# Editing a helical minibinder against a lipoyl-binding domain protein

The target is a lipoyl-binding domain-containing protein from a Chloroflexota bacterium, and the binder has 78 residues. Nothing here rests on binding measurements: every structure and outcome is a prediction.

Target sequence: MASRYRLELDGELHNIVLNDTDHGFNVILDEMDLGNYDITVEGIPGLFSMLLDQHPTQVYVQRDGRKYNVTVGDRTFSIQESLGNQRSRSNVGSRQDPIGILSAPLAGVIVEIKFAEGDSFTEGQAILIIEAMKMQNEVQAPISGKITAVHFKPGDRVESGDVLIEYDEVGN

Starting design: SLSLAIAAAIAIAKKVGKKESEKEALYYSVIVAIALFFYLRQEEDDDDEDEEEEEEELKELIALSLATALTALKKKNQ

A model of the two together, with the target as the first chain:
Amino acid sequence: MASRYRLELDGELHNIVLNDTDHGFNVILDEMDLGNYDITVEGIPGLFSMLLDQHPTQVYVQRDGRKYNVTVGDRTFSIQESLGNQRSRSNVGSRQDPIGILSAPLAGVIVEIKFAEGDSFTEGQAILIIEAMKMQNEVQAPISGKITAVHFKPGDRVESGDVLIEYDEVGN
Amino acid sequence: SLSLAIAAAIAIAKKVGKKESEKEALYYSVIVAIALFFYLRQEEDDDDEDEEEEEEELKELIALSLATALTALKKKNQ
Repeated sequence: MASRYRLELDGELHNIVLNDTDHGFNVILDEMDLGNYDITVEGIPGLFSMLLDQHPTQVYVQRDGRKYNVTVGDRTFSIQESLGNQRSRSNVGSRQDPIGILSAPLAGVIVEIKFAEGDSFTEGQAILIIEAMKMQNEVQAPISGKITAVHFKPGDRVESGDVLIEYDEVGN
Repeated sequence: SLSLAIAAAIAIAKKVGKKESEKEALYYSVIVAIALFFYLRQEEDDDDEDEEEEEEELKELIALSLATALTALKKKNQ
């Protein structure tokens, strides 16, 4: 059985095929075969054993505050959400979130909205929570502001790009 | 979370793509996406999740991670 995904990012179209196998799945990206993945969860939290084209590889995930250290064999990757002042908005050519608009980053169901019209918030505060992929995802304020409109309520389903709230930038 | 998987894909593409082939960078992106998916699931309350829905979520995460990593690699080569 094959699952097919066609994704467009920054005008680039990508075709991904995941084929079920007896013990896992095979991954193909734009006709590039990236191998077979068979995963076993070990008894130790964060430790996984993977058969990668039948080559046993140990993978370990360790949370360190806001960072996740993922070790694959002898190679470690440190992952953290960027909090840089030049976030995706400054280099996004998409212009999806102009100043004063906060849109949904992904499709999902709104679980909670933490602020109401007239409320002020600061950069980095969680404004609302969307449930997707059985995970709760915080939608954080990109800059400080004051809410002027809220377009959805808890329980509402949203699509990626839907305008969730409008706000005035709290300037200067 | 999904933003974490995206950040991972970008970081892996930048780190591995400097020294290794594009294919190897994408390979690590798949591995890390899988590991983060199951790790975050271990931290959640166990609801006896529907295996078909969970598998679909994992595959979607992998697909997004790969597309993000490949896009980042191509921008670097421009």

The binder lays three helices against the target's β-strands. Helix 1 rests on the target's Phe77 and Ile79. Helix 2 runs through the middle, setting its Ile31, Ile34 and Tyr39 against a greasy surface that includes the target's Tyr37, Phe48 and Met50. Helix 3 covers the target's Tyr5, Leu18 and Phe25, and salt bridges line the rim. Each trial is compared with the best design so far, the parent sequence.

## Trial 1: Y28D

Y28D, in helix 2, is predicted to be neutral. The binder's Tyr28 packs against the target's Val72, Arg75 and Phe77. Aspartate loses Val72 but keeps Phe77 and forms a salt bridge with Arg75, so the charge pair may offset the lost packing. The parent sequence stays.

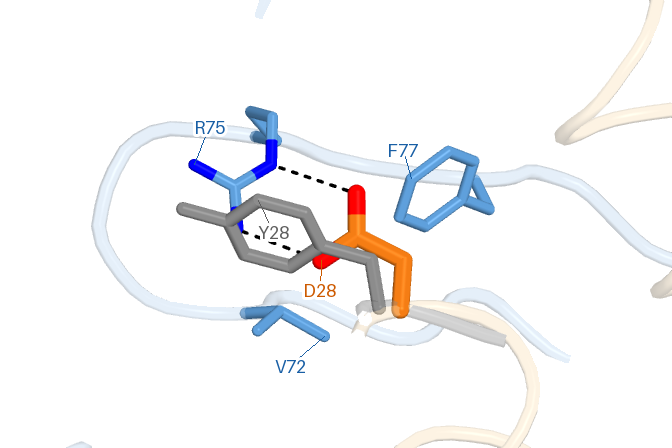
Y28D beside the target's Val72, Arg75 and Phe77, with the old side chain gray, the new one orange and target residues blue. In every panel, a dashed line is a polar contact in that particular model; a bond that most other predictions lack is treated as absent in the text.

## Trial 2: E53D

Shortening a helix 3 side chain with E53D leaves the score essentially unchanged. Neither acid holds a steady contact with the target, so there is probably little to gain or lose. The edit is dropped.

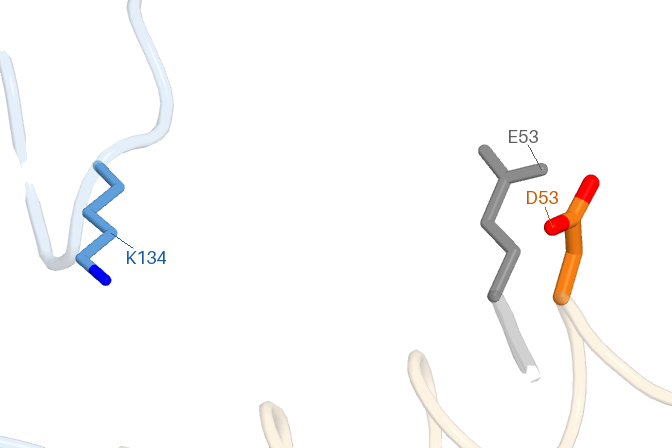
E53D with the target's Lys134.

## Trial 3: S3N, E57Y and A63F

S3N in helix 1, with E57Y and A63F in helix 3, is predicted to be neutral. The binder's Asn3 meets the target's Glu81, which serine only grazes, and Tyr57 finds new partners in the target's Leu106, Ala132, Met133 and Met135. The binder's Phe63 lies on the same target residues as alanine, Tyr5 and Ile16. A few hydrophobic contacts come and go elsewhere, perhaps cancelling any gain, and none of the edits is kept.

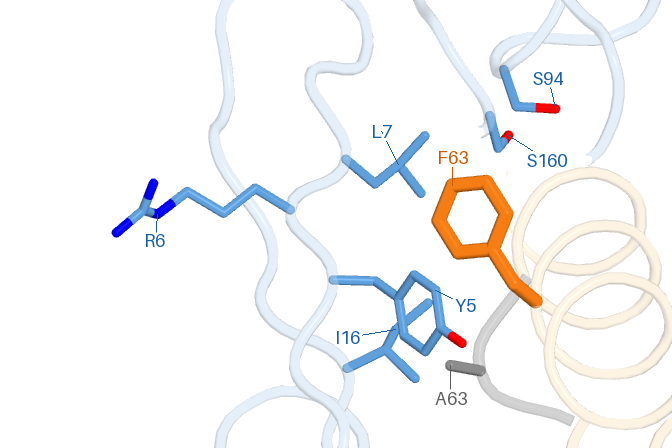
A63F among the target's Tyr5, Leu7 and Ile16.

## Trial 4: K59R and E60I

The helix 3 pair K59R and E60I makes no appreciable predicted difference. Arginine does what lysine does, lying along the target's Tyr5 and Leu18 and pairing with its Asp20. Isoleucine, like glutamate, touches the target's Tyr5. With the same partners on both counts, a tie is unsurprising, and the parent sequence stands.

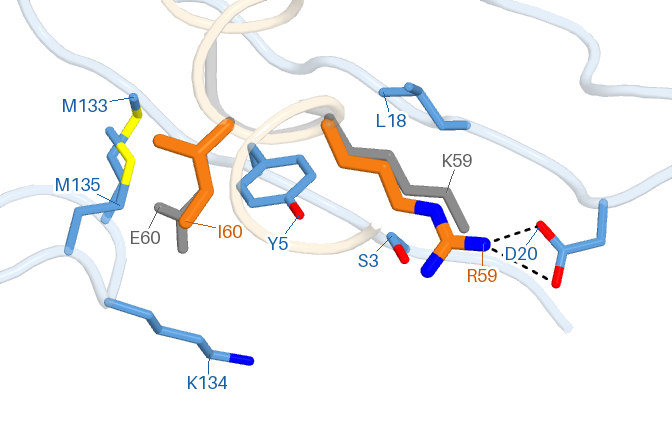
K59R and E60I near the target's Tyr5, Leu18 and Asp20.

## Trial 5: I12A and Y27R

I12A in helix 1 and Y27R in helix 2 are together predicted to stabilize the complex. The smaller alanine still reaches the target's Phe77. Arginine gives up tyrosine's contact with the target's Tyr37, but packs against its Leu34 and Leu52, hydrogen-bonds to the Leu34 backbone and forms a salt bridge with Asp53. A long aliphatic stem with a charged tip seems well suited to this mixed patch, although the two edits cannot be separated. Both enter the parent sequence.

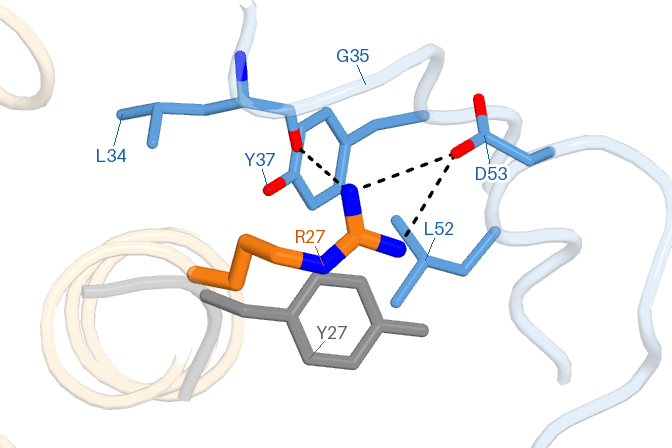
Y27R with the target's Leu34, Tyr37, Leu52 and Asp53.

## Trial 6: K15E and V30I

Combining K15E in helix 1 with V30I in helix 2 gives a predicted tie. Glutamate stays on the target's Phe77 but cannot donate lysine's hydrogen bond to the backbone of the target's Thr76. Isoleucine extends valine's contact with the target's Tyr37 to Val27 and Leu34. The changes may balance, or both may be minor; neither is carried forward.

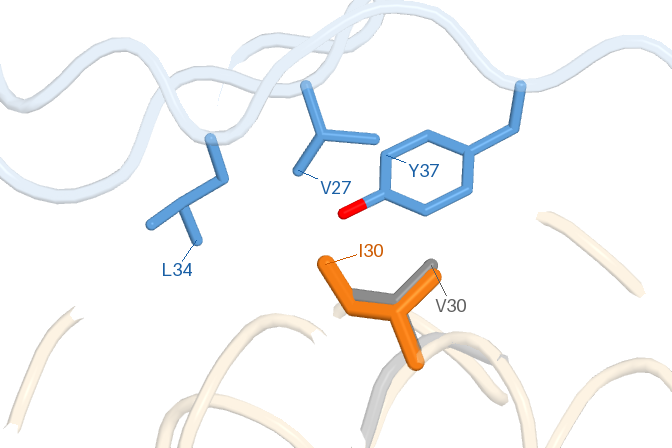
V30I against the target's Val27, Leu34 and Tyr37.

## Trial 7: L70F and K74R

L70F and K74R, late in helix 3, are predicted to be neutral. Phenylalanine takes over leucine's place on the target's His14 and Leu29. Arginine only brushes the target's Glu12, with which lysine forms a salt bridge. That bridge appears dispensable, at least in this combination. The parent sequence is unchanged.

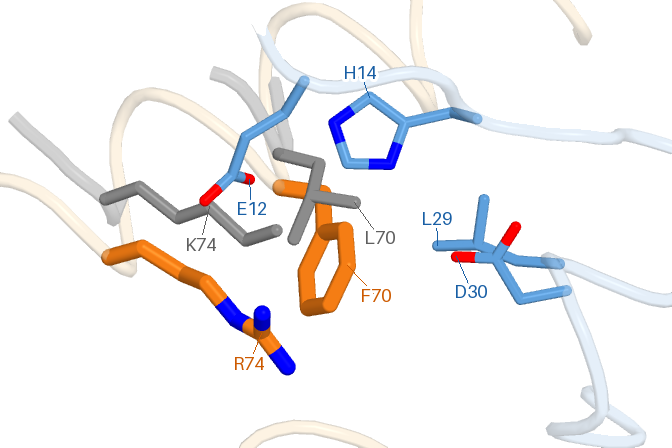
L70F and K74R near the target's Glu12, His14 and Leu29.

## Trial 8: L4Q and L66K

L4Q in helix 1 and L66K in helix 3 are predicted to destabilize the complex severely. In the parent sequence, the binder's Leu4 sits on the target's Tyr68 and Ile79, and its Leu66 on the target's Leu34. The variant cannot be placed reliably, so its contacts are unknown. Putting an amide and a charge against nonpolar surface is a likely cause, though either edit could dominate. Both are discarded.

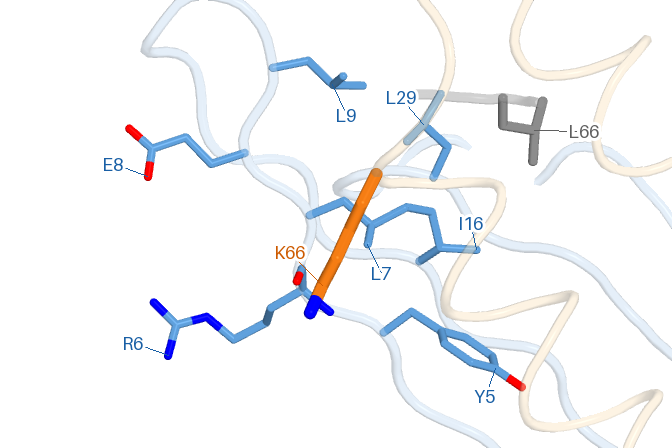
L66K, overlaid on the parent sequence's pose, with the target's Leu7, Leu9, Ile16 and Leu29.

## Trial 9: F38K

F38K, in helix 2, scores about level with the parent sequence. Both side chains lie against the target's Phe48. Lysine's methylenes can plausibly stand in for the ring while its charge stays solvated, so this contact seems not to need an aromatic. The edit is not retained.

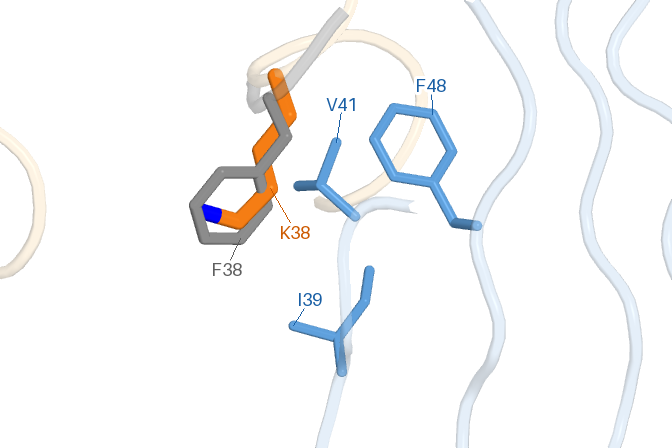
F38K beside the target's Ile39, Val41 and Phe48.

## Trial 10: V16Y, R27Y and A35V

V16Y in helix 1, with R27Y and A35V in helix 2, is inferior by the score. The binder's Tyr16 keeps the target's Phe77 and adds packing and a hydrogen bond with its Arg75. The binder's Val35 adds the target's Val59 to alanine's contact with Phe48. The restored Tyr27 touches the target's Tyr37 and Leu52 but loses the Asp53 salt bridge and the hydrogen bond to the Leu34 backbone. That loss would fit trial 5, although crowding by the other two edits is also possible. All three are dropped.

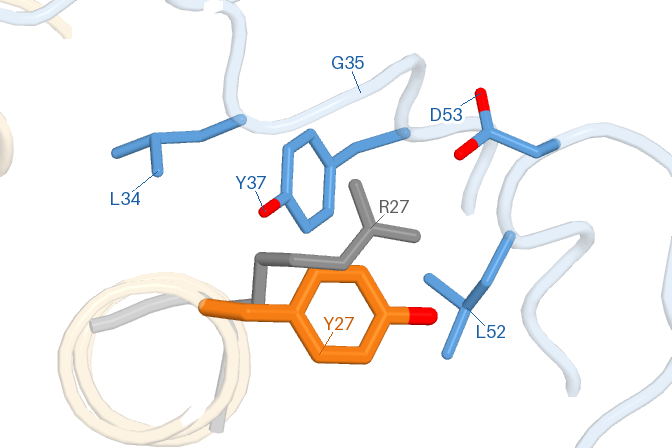
R27Y with the target's Leu34, Tyr37, Leu52 and Asp53.

## Trial 11: L70Y

The predicted effect of L70Y, in helix 3, is negligible. Tyrosine keeps the target's His14 and Leu29 and also reaches its Met32. As with phenylalanine in trial 7, the site seems to accept a ring without rewarding it, and leucine stays.

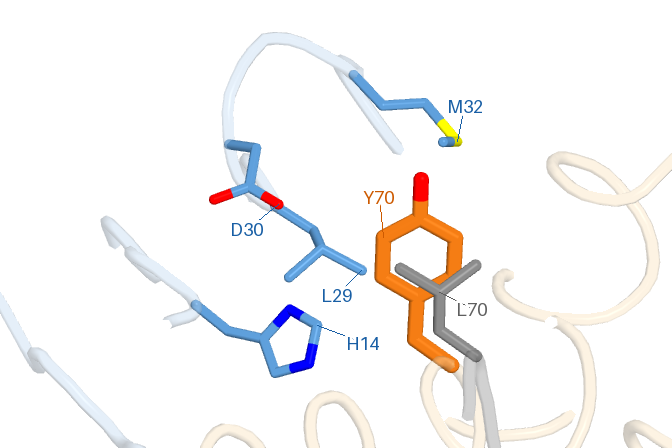
L70Y against the target's His14, Leu29 and Met32.

## Trial 12: Q42R

Q42R, near the end of helix 2, is predicted to be neutral. In the current parent sequence, glutamine only skims the target's Val41, Gly46 and Phe48, and arginine finds no lasting partner. The position probably contributes little, and the edit is set aside.

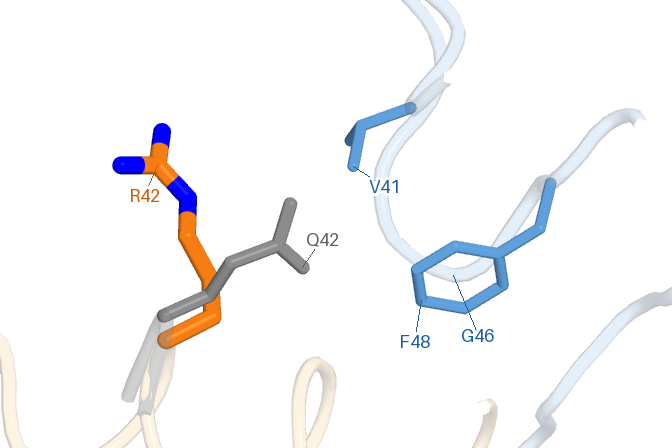
Q42R near the target's Val41, Gly46 and Phe48.

## Trial 13: L2N

L2N, in the binder's N-terminal loop, is superior by the score. Neither residue touches the target consistently, so the contacts do not explain the result. Asparagine may suit an exposed helix start better than leucine, but that is conjecture. The edit joins the parent sequence.

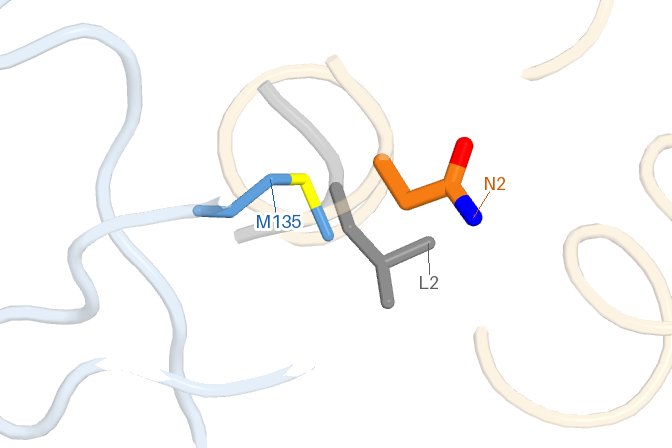
L2N with the target's Met135.

## Trial 14: Y28F

Removing a hydroxyl from helix 2 with Y28F is predicted to be deleterious. Phenylalanine keeps the target's Val72, Arg75 and Phe77, so no lost partner accounts for this. Since aspartate is tolerated here in trial 1, albeit in an earlier parent sequence, the site may prefer a polar oxygen near the target's Arg75. Tyrosine stays.

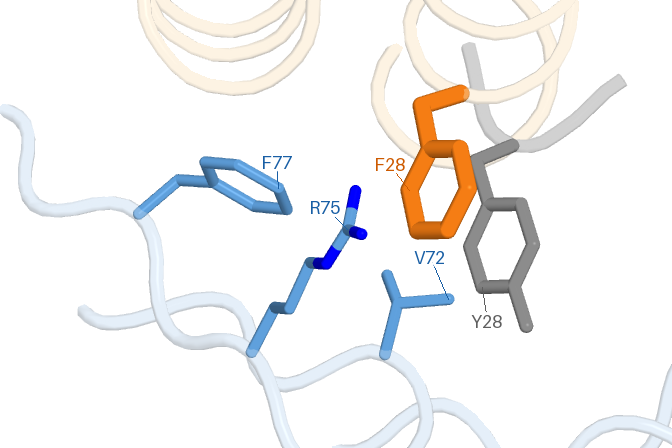
Y28F beside the target's Val72, Arg75 and Phe77.

## Trial 15: A8L, E57K and K76A

A8L in helix 1, with E57K and K76A in helix 3, is predicted to be beneficial. Alanine touches only the target's Ile79, whereas leucine also reaches its Val70, Phe77 and Ser78. Binder positions 57 and 76 have no steady target contact before or after. Filling space over a hydrophobic patch is the most natural explanation, but A8L is not tested alone. All three edits pass into the parent sequence.

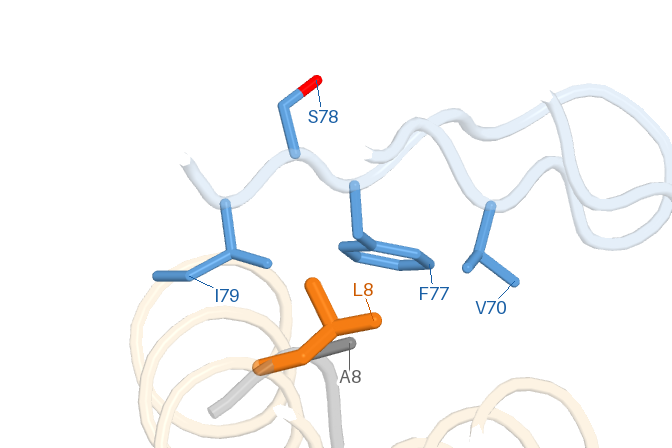
A8L against the target's Val70, Phe77, Ser78 and Ile79.

## Trial 16: I34D and L40F

Making I34D and L40F in helix 2 is predicted to be strongly deleterious. In the parent sequence, the binder's Ile34 nestles among the target's Phe25, Tyr37, Ile39 and Met50, while its Leu40 rests on the target's Tyr68. No trustworthy placement emerges for the variant. Burying a carboxylate in that greasy site is the likelier problem, although the larger phenylalanine may contribute. Neither is kept.

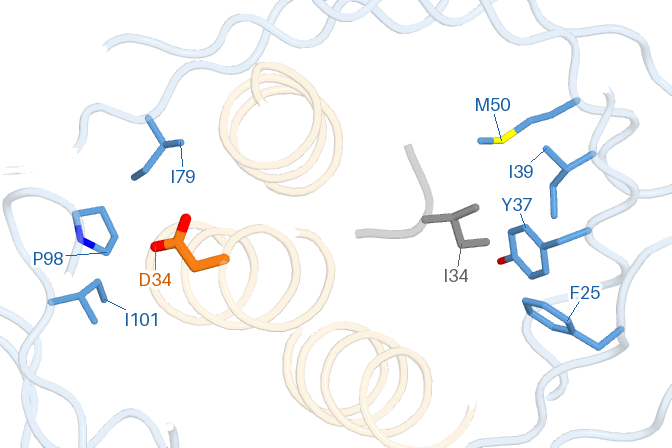
I34D, overlaid on the parent sequence's pose, with the target's Phe25, Tyr37, Ile39 and Met50.

## The final design

The best design comes from trial 15 and carries L2N, A8L, I12A, Y27R, E57K and K76A. It is far superior to the start by the score, and its interface is confidently predicted. Helices 1 and 3 now also meet residues later in the target chain, including Pro98, Ile101, His151, Val163 and Glu166.

Final design: SNSLAIALAIAAAKKVGKKESEKEALRYSVIVAIALFFYLRQEEDDDDEDEEEEEEKLKELIALSLATALTALKKANQ

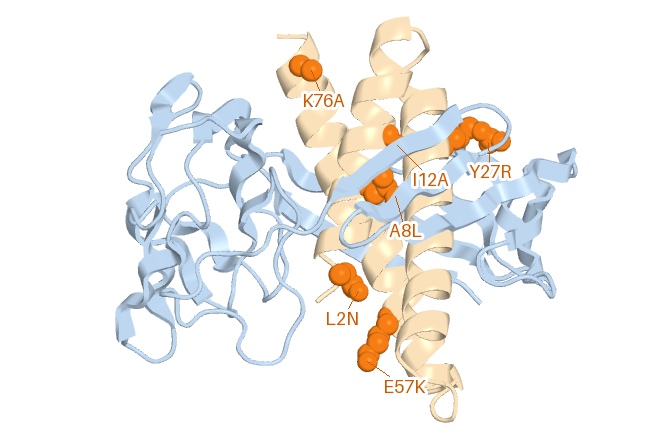
The final complex, with the target pale blue, the binder pale orange and side chains that differ from the start as orange spheres.

## What this target wants from a binder

The predictions favor a hydrophobic core centred on helix 2, with the binder's Ile31, Ile34 and Tyr39 covering the target's strands, flanked by its Leu4, Leu8 and Leu66. At the edge, they favor the binder's Arg27 reaching the target's Asp53, and tyrosine over phenylalanine at binder position 28, beside the target's Arg75. Asparagine is preferred to leucine at binder position 2, for unclear reasons.

Binder positions 38, 42, 53 and 70 tolerate the replacements tried, and extra contacts alone do not guarantee a predicted gain. The main thing to avoid is polar or charged side chains at binder positions 4, 34 and 66. That warning, like the support for Arg27 and Leu8, is inferred from edits made in combination.